The target is a single-stranded DNA-binding protein from Burkholderiales: MLEALATGKLHGTAKTQTGKNGKSFTTCKVRTPMTNGESVFVNVITFDESVGAGLLALGDGDGVALAGTLSVSTWTNRDGVAKPSIDLVASALLTVHHIRKRRQAMEPARDNEHQRLVAEYPDFGGQ

The starting design is an 87-residue minibinder: DDDDDDDDLLGLKPFPILVAMKNKDGSPALFPLGAKPFTASEREQVELFLEMAEIMKARLRKNFTDEQIETMFARPEAHARRVLAQQ

Structure prediction before any mutation:
């Protein structure tokens, strides 16, 4: 079992489909640049309805972070070069929206104290 | 080309794709896939990484001890926090 964290940008848009058992699932691709100038694509599938709904609300190029179980293999392009194939069954999704909302709700003393401390300190307040 | 020596440690920086897995002997491993480490100009991506890392840690508790998880994430998170502190 491979647990993975993948951060990148949505490539295209997510799609919802109905499986053989009548349950919905959502697929998408997430793009992350590599050091060699190429992109790595993570092939995402999710059976979690809230993750799927979150993906469907995103547009092409939106920043995302995903967590789930990952499979890695290789495929060969037409030039004979081996490329990674990364497949993720996503169970968690965050966007910038979720981070800001979660900070405010999850740790009110800490986030509020951090925001209050930042607001009271000259480096951040009013800028 | 080898100036990355100044960035603290070898290759366990916050990367966009990190995979937690067990080696053949069952020991934990965490490594980057196919991407380059975050830079200071990618602050939102570093914040996403840190928040998702906490979610990933919760998932890892099914197969890893808390001590193993802390060891796996210590260096990527320390580097991520240093990137955020550079402003």
């Amino acid at each position: 079992m491979l647990e993975a964290l993948a951060t990148g940008k949505l490539h295209g848009t997510a799609k919802t489909q109905t499986g053989k058992n009548g349950k919905s699932f959502t697929t998408c691709k997430v793009r992350t640049p590599m050091t060699n100038g190429e992109s790595v694509f993570v092939n995402v599938i999710t059976f979690d309805e809230s993750v799927g709904a979150g993906l469907l609300a995103l547009g092409d190029g939106d920043g995302v972070a995903l967590a789930g179980t990952l499979s890695v293999s290789t495929w060969t392009n037409r030039d004979g070069v081996a490329k990674p194939s990364i497949d993720l069954v996503a169970s968690a999704l965050l966007t910038v929206h979720h981070i800001r909302k979660r900070r405010q709700a999850m740790e009110p003393a800490r986030d509020n104290e951090h925001q209050r401390l930042v607001a009271e300190y000259p480096d951040f307040g009013g800028q | 080309d080898d100036d990355d020596d100044d960035d603290d440690l070898l290759g366990l920086k916050p990367f966009p794709i990190l995979v937690a897995m067990k080696n053949k002997d069952g020991s934990p491993a965490l490594f980057p896939l196919g991407a380059k480490p975050f830079t200071a100009s990618e602050r939102e991506q570093v914040e996403l990484f840190l928040e998702m890392a906490e979610i990933m840690k919760a998932r890892l508790r099914k197969n890893f001890t808390d001590e193993q998880i802390e060891t796996m994430f210590a260096r990527p998170e320390a580097h991520a926090r240093r990137v955020l502190a550079q402003q």

Both the structures and the binding effects described here are computed, with no measurement behind them.

The site is mostly beta strand, bordered by a helix. Binder residues Pro16 to Ala20 run alongside the target strand from Glu3 to Thr7, making backbone hydrogen bonds. The binder's second helix lays Leu48, Met52, Ile55 and Met56 across a largely nonpolar surface that includes target Leu5, Ala65, Ala67 and Leu94. Charged target residues lie around it, with Glu3 on one side and Arg100, Arg102 and Arg103 on the other. Each candidate is compared with the working design, the best found up to that point.

The first candidate carries A20S, L33D and M56L, and predicted affinity falls sharply. No reliable pose emerges. In the starting design, binder Ala20 pairs with the backbone of target Glu3, Leu33 touches target Leu70, and Met56 covers target Glu3 to Leu5. Putting a charge in place of Leu33 may be costly, but the three mutations cannot be judged separately.

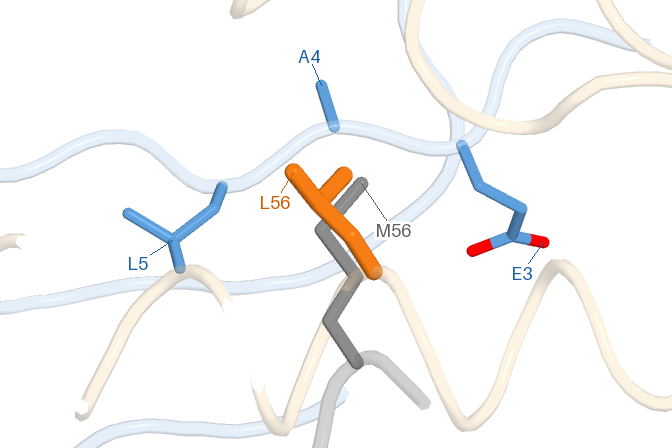
M56L laid onto the earlier pose near target Glu3, Ala4 and Leu5, with the old side chain gray, the new one orange and target residues blue. Throughout, dashed lines are the polar contacts of just the one model drawn; the discussion ignores those that don't recur across predictions.

With P16F, A20M, E44A and M52I, predicted binding is far weaker, and the binder cannot be placed with confidence. Its Met52 normally stretches between target Leu5, Ala67 and Leu94, a space that branched isoleucine may fit poorly. Alanine at binder position 44 also cannot form the salt bridge to target Arg100.

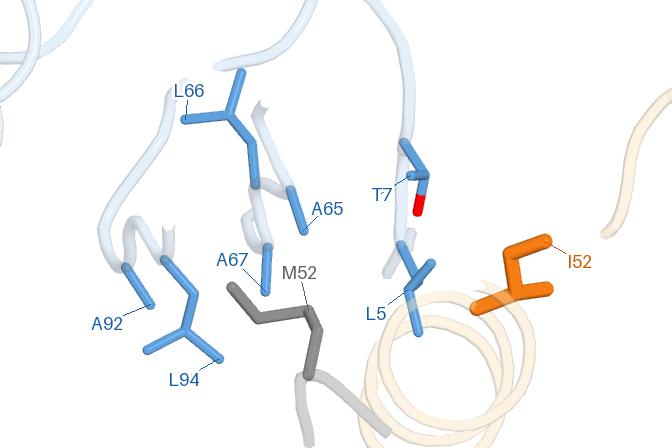
M52I overlaid on the earlier pose, among target residues including Leu5, Ala65, Ala67 and Leu94.

Combining P16L, E47D, L48N and A53M has a strongly negative predicted effect. The pose is uncertain, so only the old contacts offer clues. Binder Leu48 sits against target Val64, Ala65, Leu94 and Ile99, where a polar asparagine would probably give up water without finding good partners.

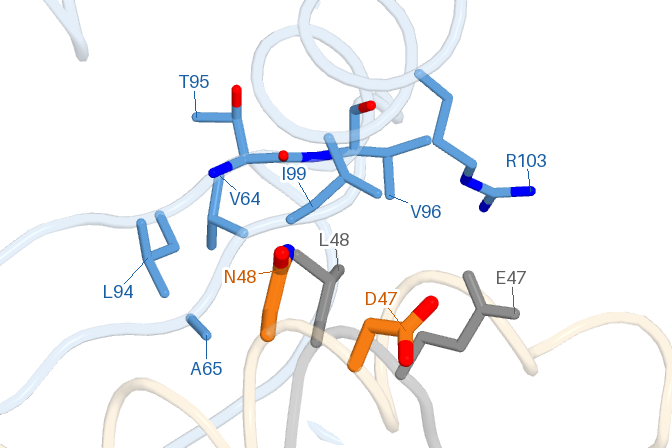
L48N and E47D with nearby target residues, including Val64, Leu94, Ile99 and Arg103.

Next come V19D, A20L, E44D and F49L, and the modelled interface deteriorates badly, leaving no dependable pose. Binder Val19 had rested against target Leu2, and Phe49 against target Leu5. Aspartate suits neither a beta strand nor a leucine neighbour, which makes V19D a plausible contributor.

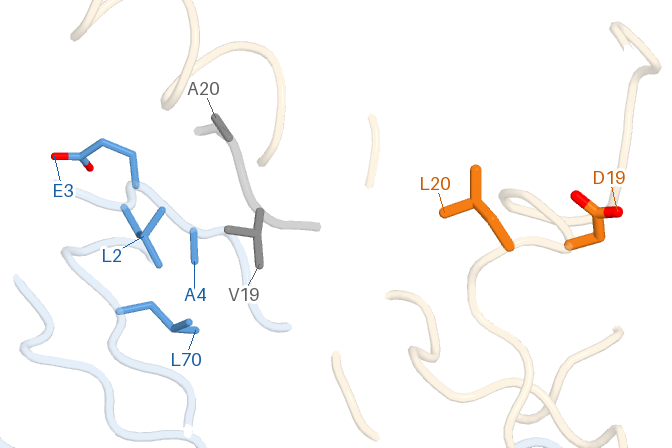
A20L and V19D laid onto the earlier pose beside target Leu2, Glu3, Ala4 and Leu70.

For A20R, L33F, E51K and M52L, predicted affinity drops steeply. Again there is no trustworthy pose. Binder Glu51 lay against target Ile99, so lysine here would bring a positive charge toward an arginine-rich helix. Leucine may also lack the reach of binder Met52.

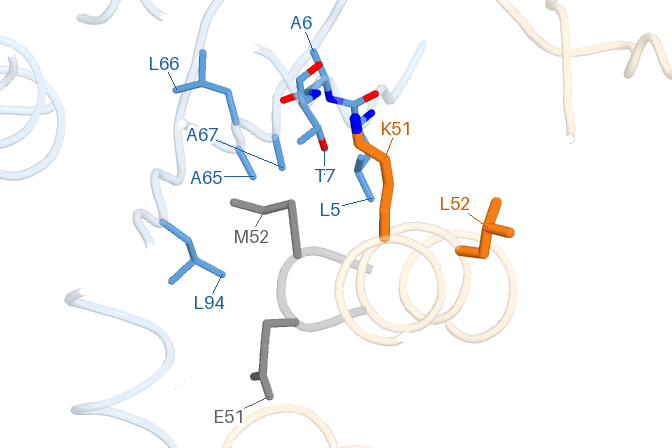
M52L and E51K superimposed on the earlier pose, with target residues including Leu5, Ala65 and Leu94.

The candidate with P16A, V19L and I55F is predicted to bind much more weakly. Binder Ala16 adds a hydrogen bond to target Thr7 but loses proline's contact with target Thr32, while Leu19 extends to target Leu70. Binder Phe55 meets target Ala92 instead of Leu94. The pose shifts, and binder Lys36, Phe49 and Glu51 lose contacts, suggesting that local gains come at the expense of the overall fit.

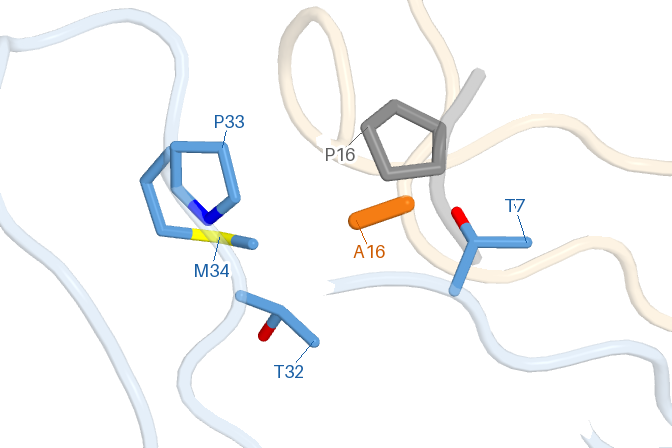
P16A beside target Thr7, Thr32, Pro33 and Met34.

With M21E, G34L and M56F, predicted binding is stronger. Binder Gly34 only grazed the target, whereas leucine reaches target Val40 and Ile86. Binder Phe56 keeps methionine's contacts with target Glu3, Ala4 and Leu5 and adds Ala67, and Glu21 just brushes target Leu2. Fuller coverage of nonpolar surface is a likely explanation, although no single mutation can take the credit. All three enter the working design.

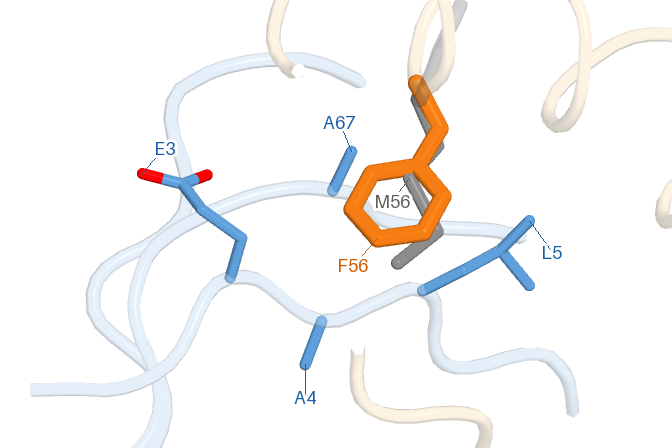
M56F with target Glu3, Ala4, Leu5 and Ala67.

Applying E21A, L33A, A35G and R59H lowers predicted affinity greatly. Binder Ala33 no longer reaches target Leu70, and Gly35 loses its firm contact with target Thr32. Binder His59 hydrogen-bonds to target Glu3 and Ser91, but arginine's salt bridge to Glu3 is gone. The pose moves, and the backbone pairing of binder Pro16 with target Thr7 breaks. The new hydrogen bonds apparently cannot offset these losses.

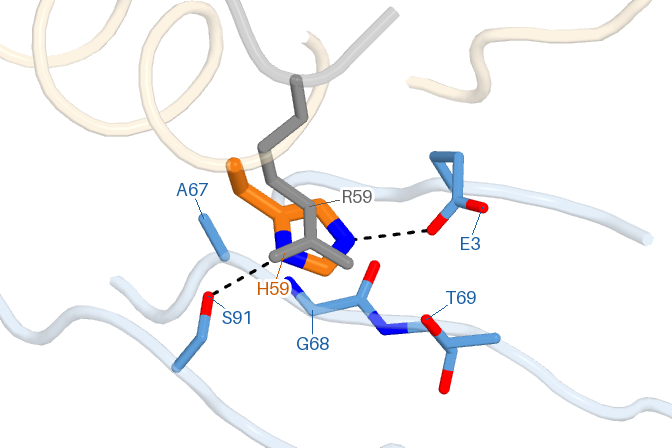
R59H among target Glu3, Ala67, Gly68, Thr69 and Ser91.

The pair L33W and A35Q has a negative predicted effect. Binder Trp33 trades target Leu70 for Val72 and Ile86, and Gln35 hydrogen-bonds to target Thr32, which alanine simply leaned against. Elsewhere, binder Ile17 loses target Thr32 and Met52 loses target Ala67. The bulkier loop may disturb neighbouring contacts, though gains and losses are mixed.

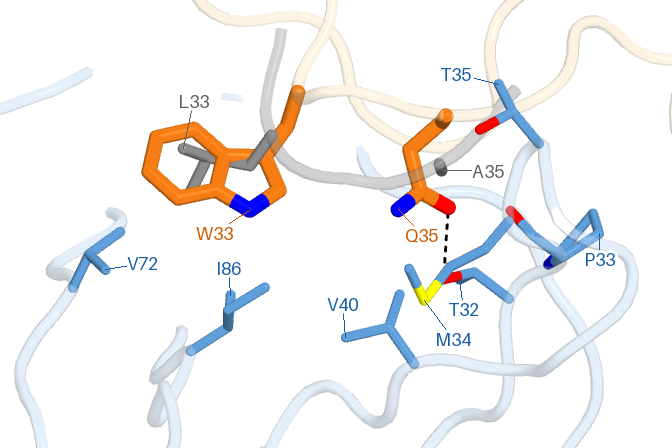
A35Q and L33W with target residues including Thr32, Val72 and Ile86.

D5G and D7E leave predicted binding essentially unchanged. Both positions lie near the binder's N terminus and have no lasting contact with the target before or after. Binder Glu51 picks up target Arg102 without evident benefit, and the mutations are not kept.

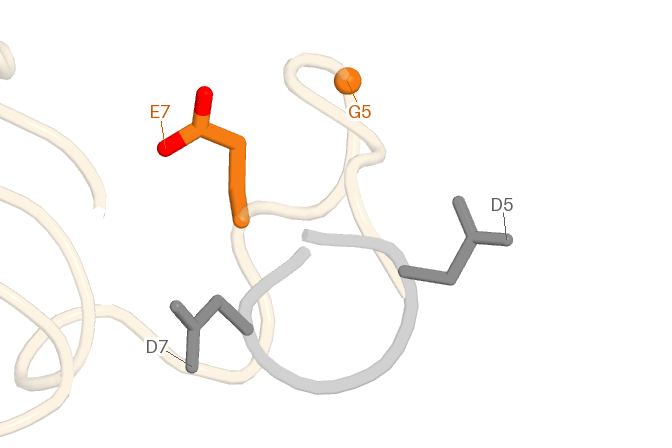
D5G and D7E, with the old binder laid onto the new pose and no target residue close enough to draw.

With D8G, F15H, K24E and V46I, the modelled interface improves. None of these binder positions steadily touches the target in either form. Elsewhere, binder Glu44 and Leu48 gain contact with target Val96, Leu48 also reaches target Thr7, and Ile17 loses target Thr32. The helix may sit a little differently, but the contacts do not reveal why. The working design takes all four mutations.

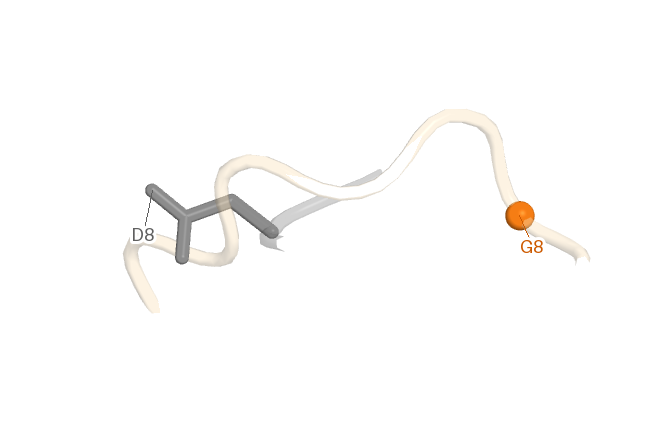
D8G, shown with the old binder placed on the new pose and no target residue within drawing range.

A20T with F49H makes predicted binding far weaker. Binder Thr20 keeps its strand pairing and adds a hydrogen bond to the backbone of target Glu3. Binder His49 still touches target Leu5 and hydrogen-bonds to target Thr7. However, binder Ile17, Leu33 and Gln45 lose contacts with target Val42, Leu70 and Gly8, respectively. The added polar groups may not repay the cost of burying them.

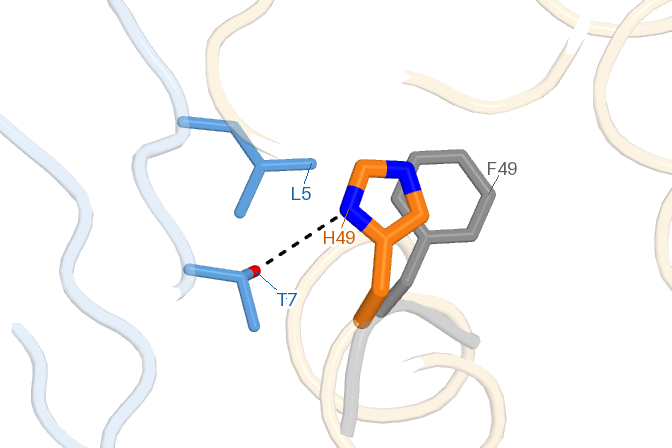
F49H next to target Leu5 and Thr7.

Predicted affinity falls with V19L, E44M and E47V. Binder Met44 and Val47 still touch target Val96 and Ile99, but the glutamates' salt bridges to target Arg100 and Arg103 disappear. Binder Leu19 adds target Ala4 and Leu70, while Leu33 loses Leu70. Removing charge pairs is a likely cost, though V19L was also part of an earlier unfavorable candidate.

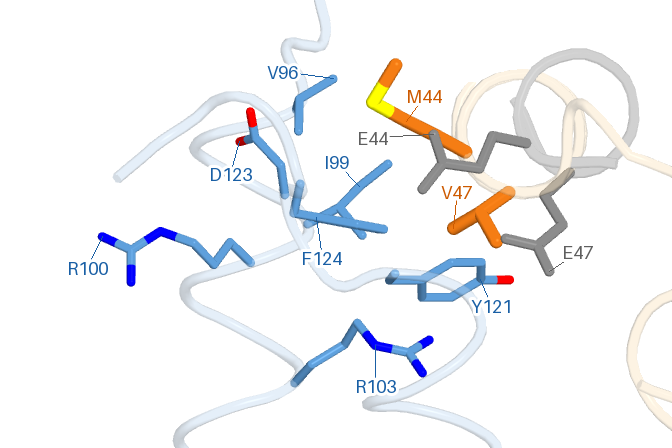
E44M and E47V with target residues including Val96, Ile99, Arg100 and Arg103.

For L12V and P14A, the predicted effect is positive. Neither loop position makes steady contact with the target, before or after. Nearby, binder Pro16 gains a hydrogen bond to target Thr7 and Ile17 exchanges target Val42 for Ala6. Binder Leu33 gains target Val72, while Leu34 loses target Pro84 and Ile86. Replacing a proline may let the adjoining strand settle better, though that is only an inference. Both mutations are carried forward.

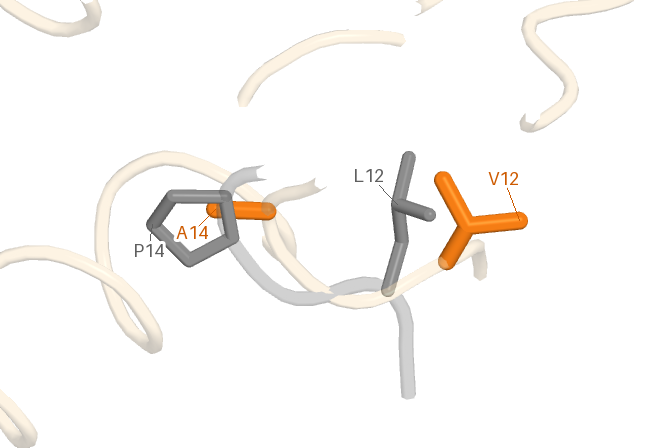
L12V and P14A, with no target residue near enough to be shown.

V19Q and E51V bring a large fall in predicted affinity, and no credible pose remains. Glutamine puts a polar group where binder Val19 met target Leu2. Valine cannot reproduce the salt bridge from binder Glu51 to target Arg102, and it is also less suited to a helix. Either change could be responsible.

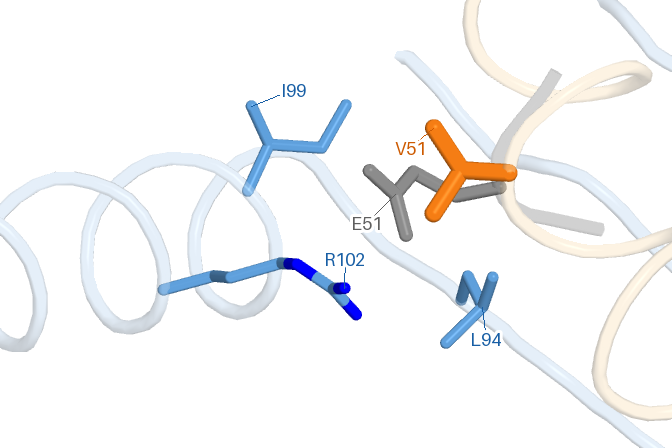
E51V laid onto the earlier pose near target Leu94, Ile99 and Arg102.

With V19A, K36R, F49M and R59K, the predicted effect is strongly negative, and the binder's placement is unresolved. The substitutions look conservative, but they alter binder residues that touched target Leu2, Met34, Leu5 and Glu3, respectively. Lysine keeps the charge of binder Arg59, yet may be unable to engage target Glu3 and Ser91 together as arginine does.

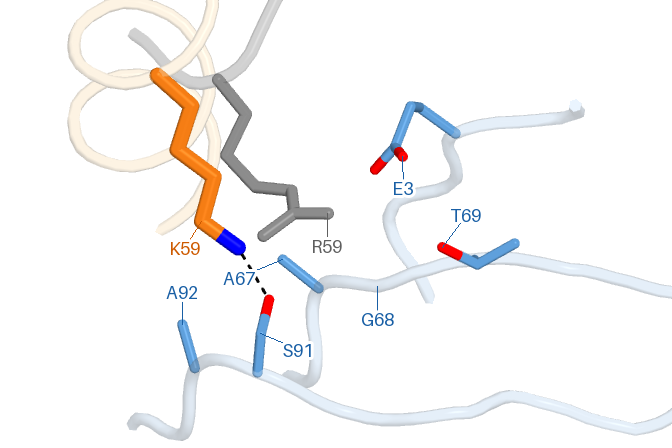
R59K with target residues including Glu3, Gly68 and Ser91.

I17H, K36T, Q45A and M52Y make the modelled interface deteriorate severely, with no convincing pose. Binder Ile17 had touched target Ala6, Lys36 had lain along target Met34 and Thr35, and Gln45 had hydrogen-bonded to the backbone of target Gly8. Tyrosine may also be too rigid and bulky for the space that binder Met52 fills.

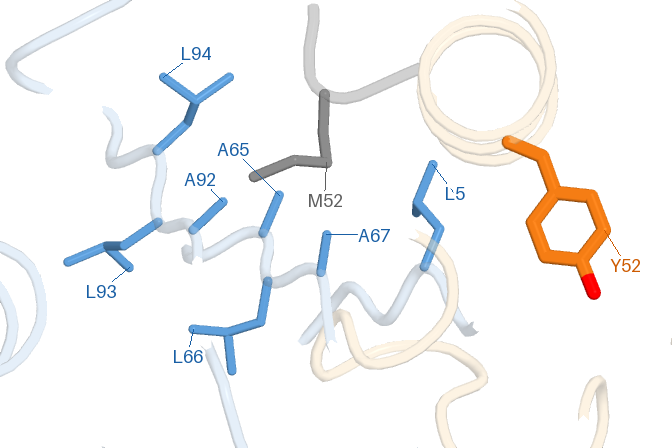
M52Y overlaid on the earlier pose, among target residues including Leu5, Ala65, Ala67 and Leu94.

The best design overall carries D8G, L12V, P14A, F15H, M21E, K24E, G34L, V46I and M56F. Its interface is modelled with confidence, and its predicted binding is far stronger than that of the starting design.

Its sequence is: DDDDDDDGLLGVKAHPILVAEKNEDGSPALFPLLAKPFTASEREQIELFLEMAEIFKARLRKNFTDEQIETMFARPEAHARRVLAQQ

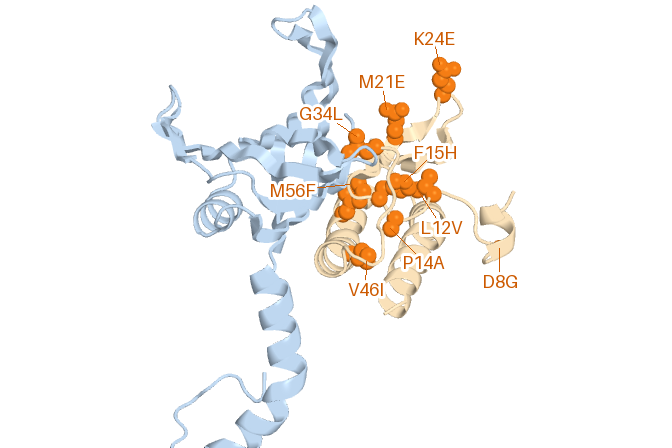
The whole final complex, with the target pale blue, the binder pale orange and side chains that differ from the start as orange spheres.

For this target, the predictions favor a binder strand that pairs through Pro16, Leu18 and Ala20 with target Thr7, Leu5 and Glu3, with Val19 against target Leu2. They favor a nonpolar helix face of Leu48, Phe49, Met52, Ile55 and Phe56 over the surface around target Leu5, Ala65 and Leu94. Leucines at binder positions 33 and 34 extend that coverage to target Leu70 and Val40. At the rim, they favor complementary charges: binder Arg59 for target Glu3, and binder Glu47 and Glu51 for target Arg103 and Arg102.

The predictions argue against polar replacements in the nonpolar core, removal of those charge pairs, and adding hydrogen bonds at the expense of existing contacts. Every candidate that changes binder Val19, Ala20, Phe49 or Met52 fares worse, although always alongside other mutations, so these are cautions about combinations. Positions outside the interface, such as those in the loop before the binder's strand, are worth varying while the central contacts stay intact.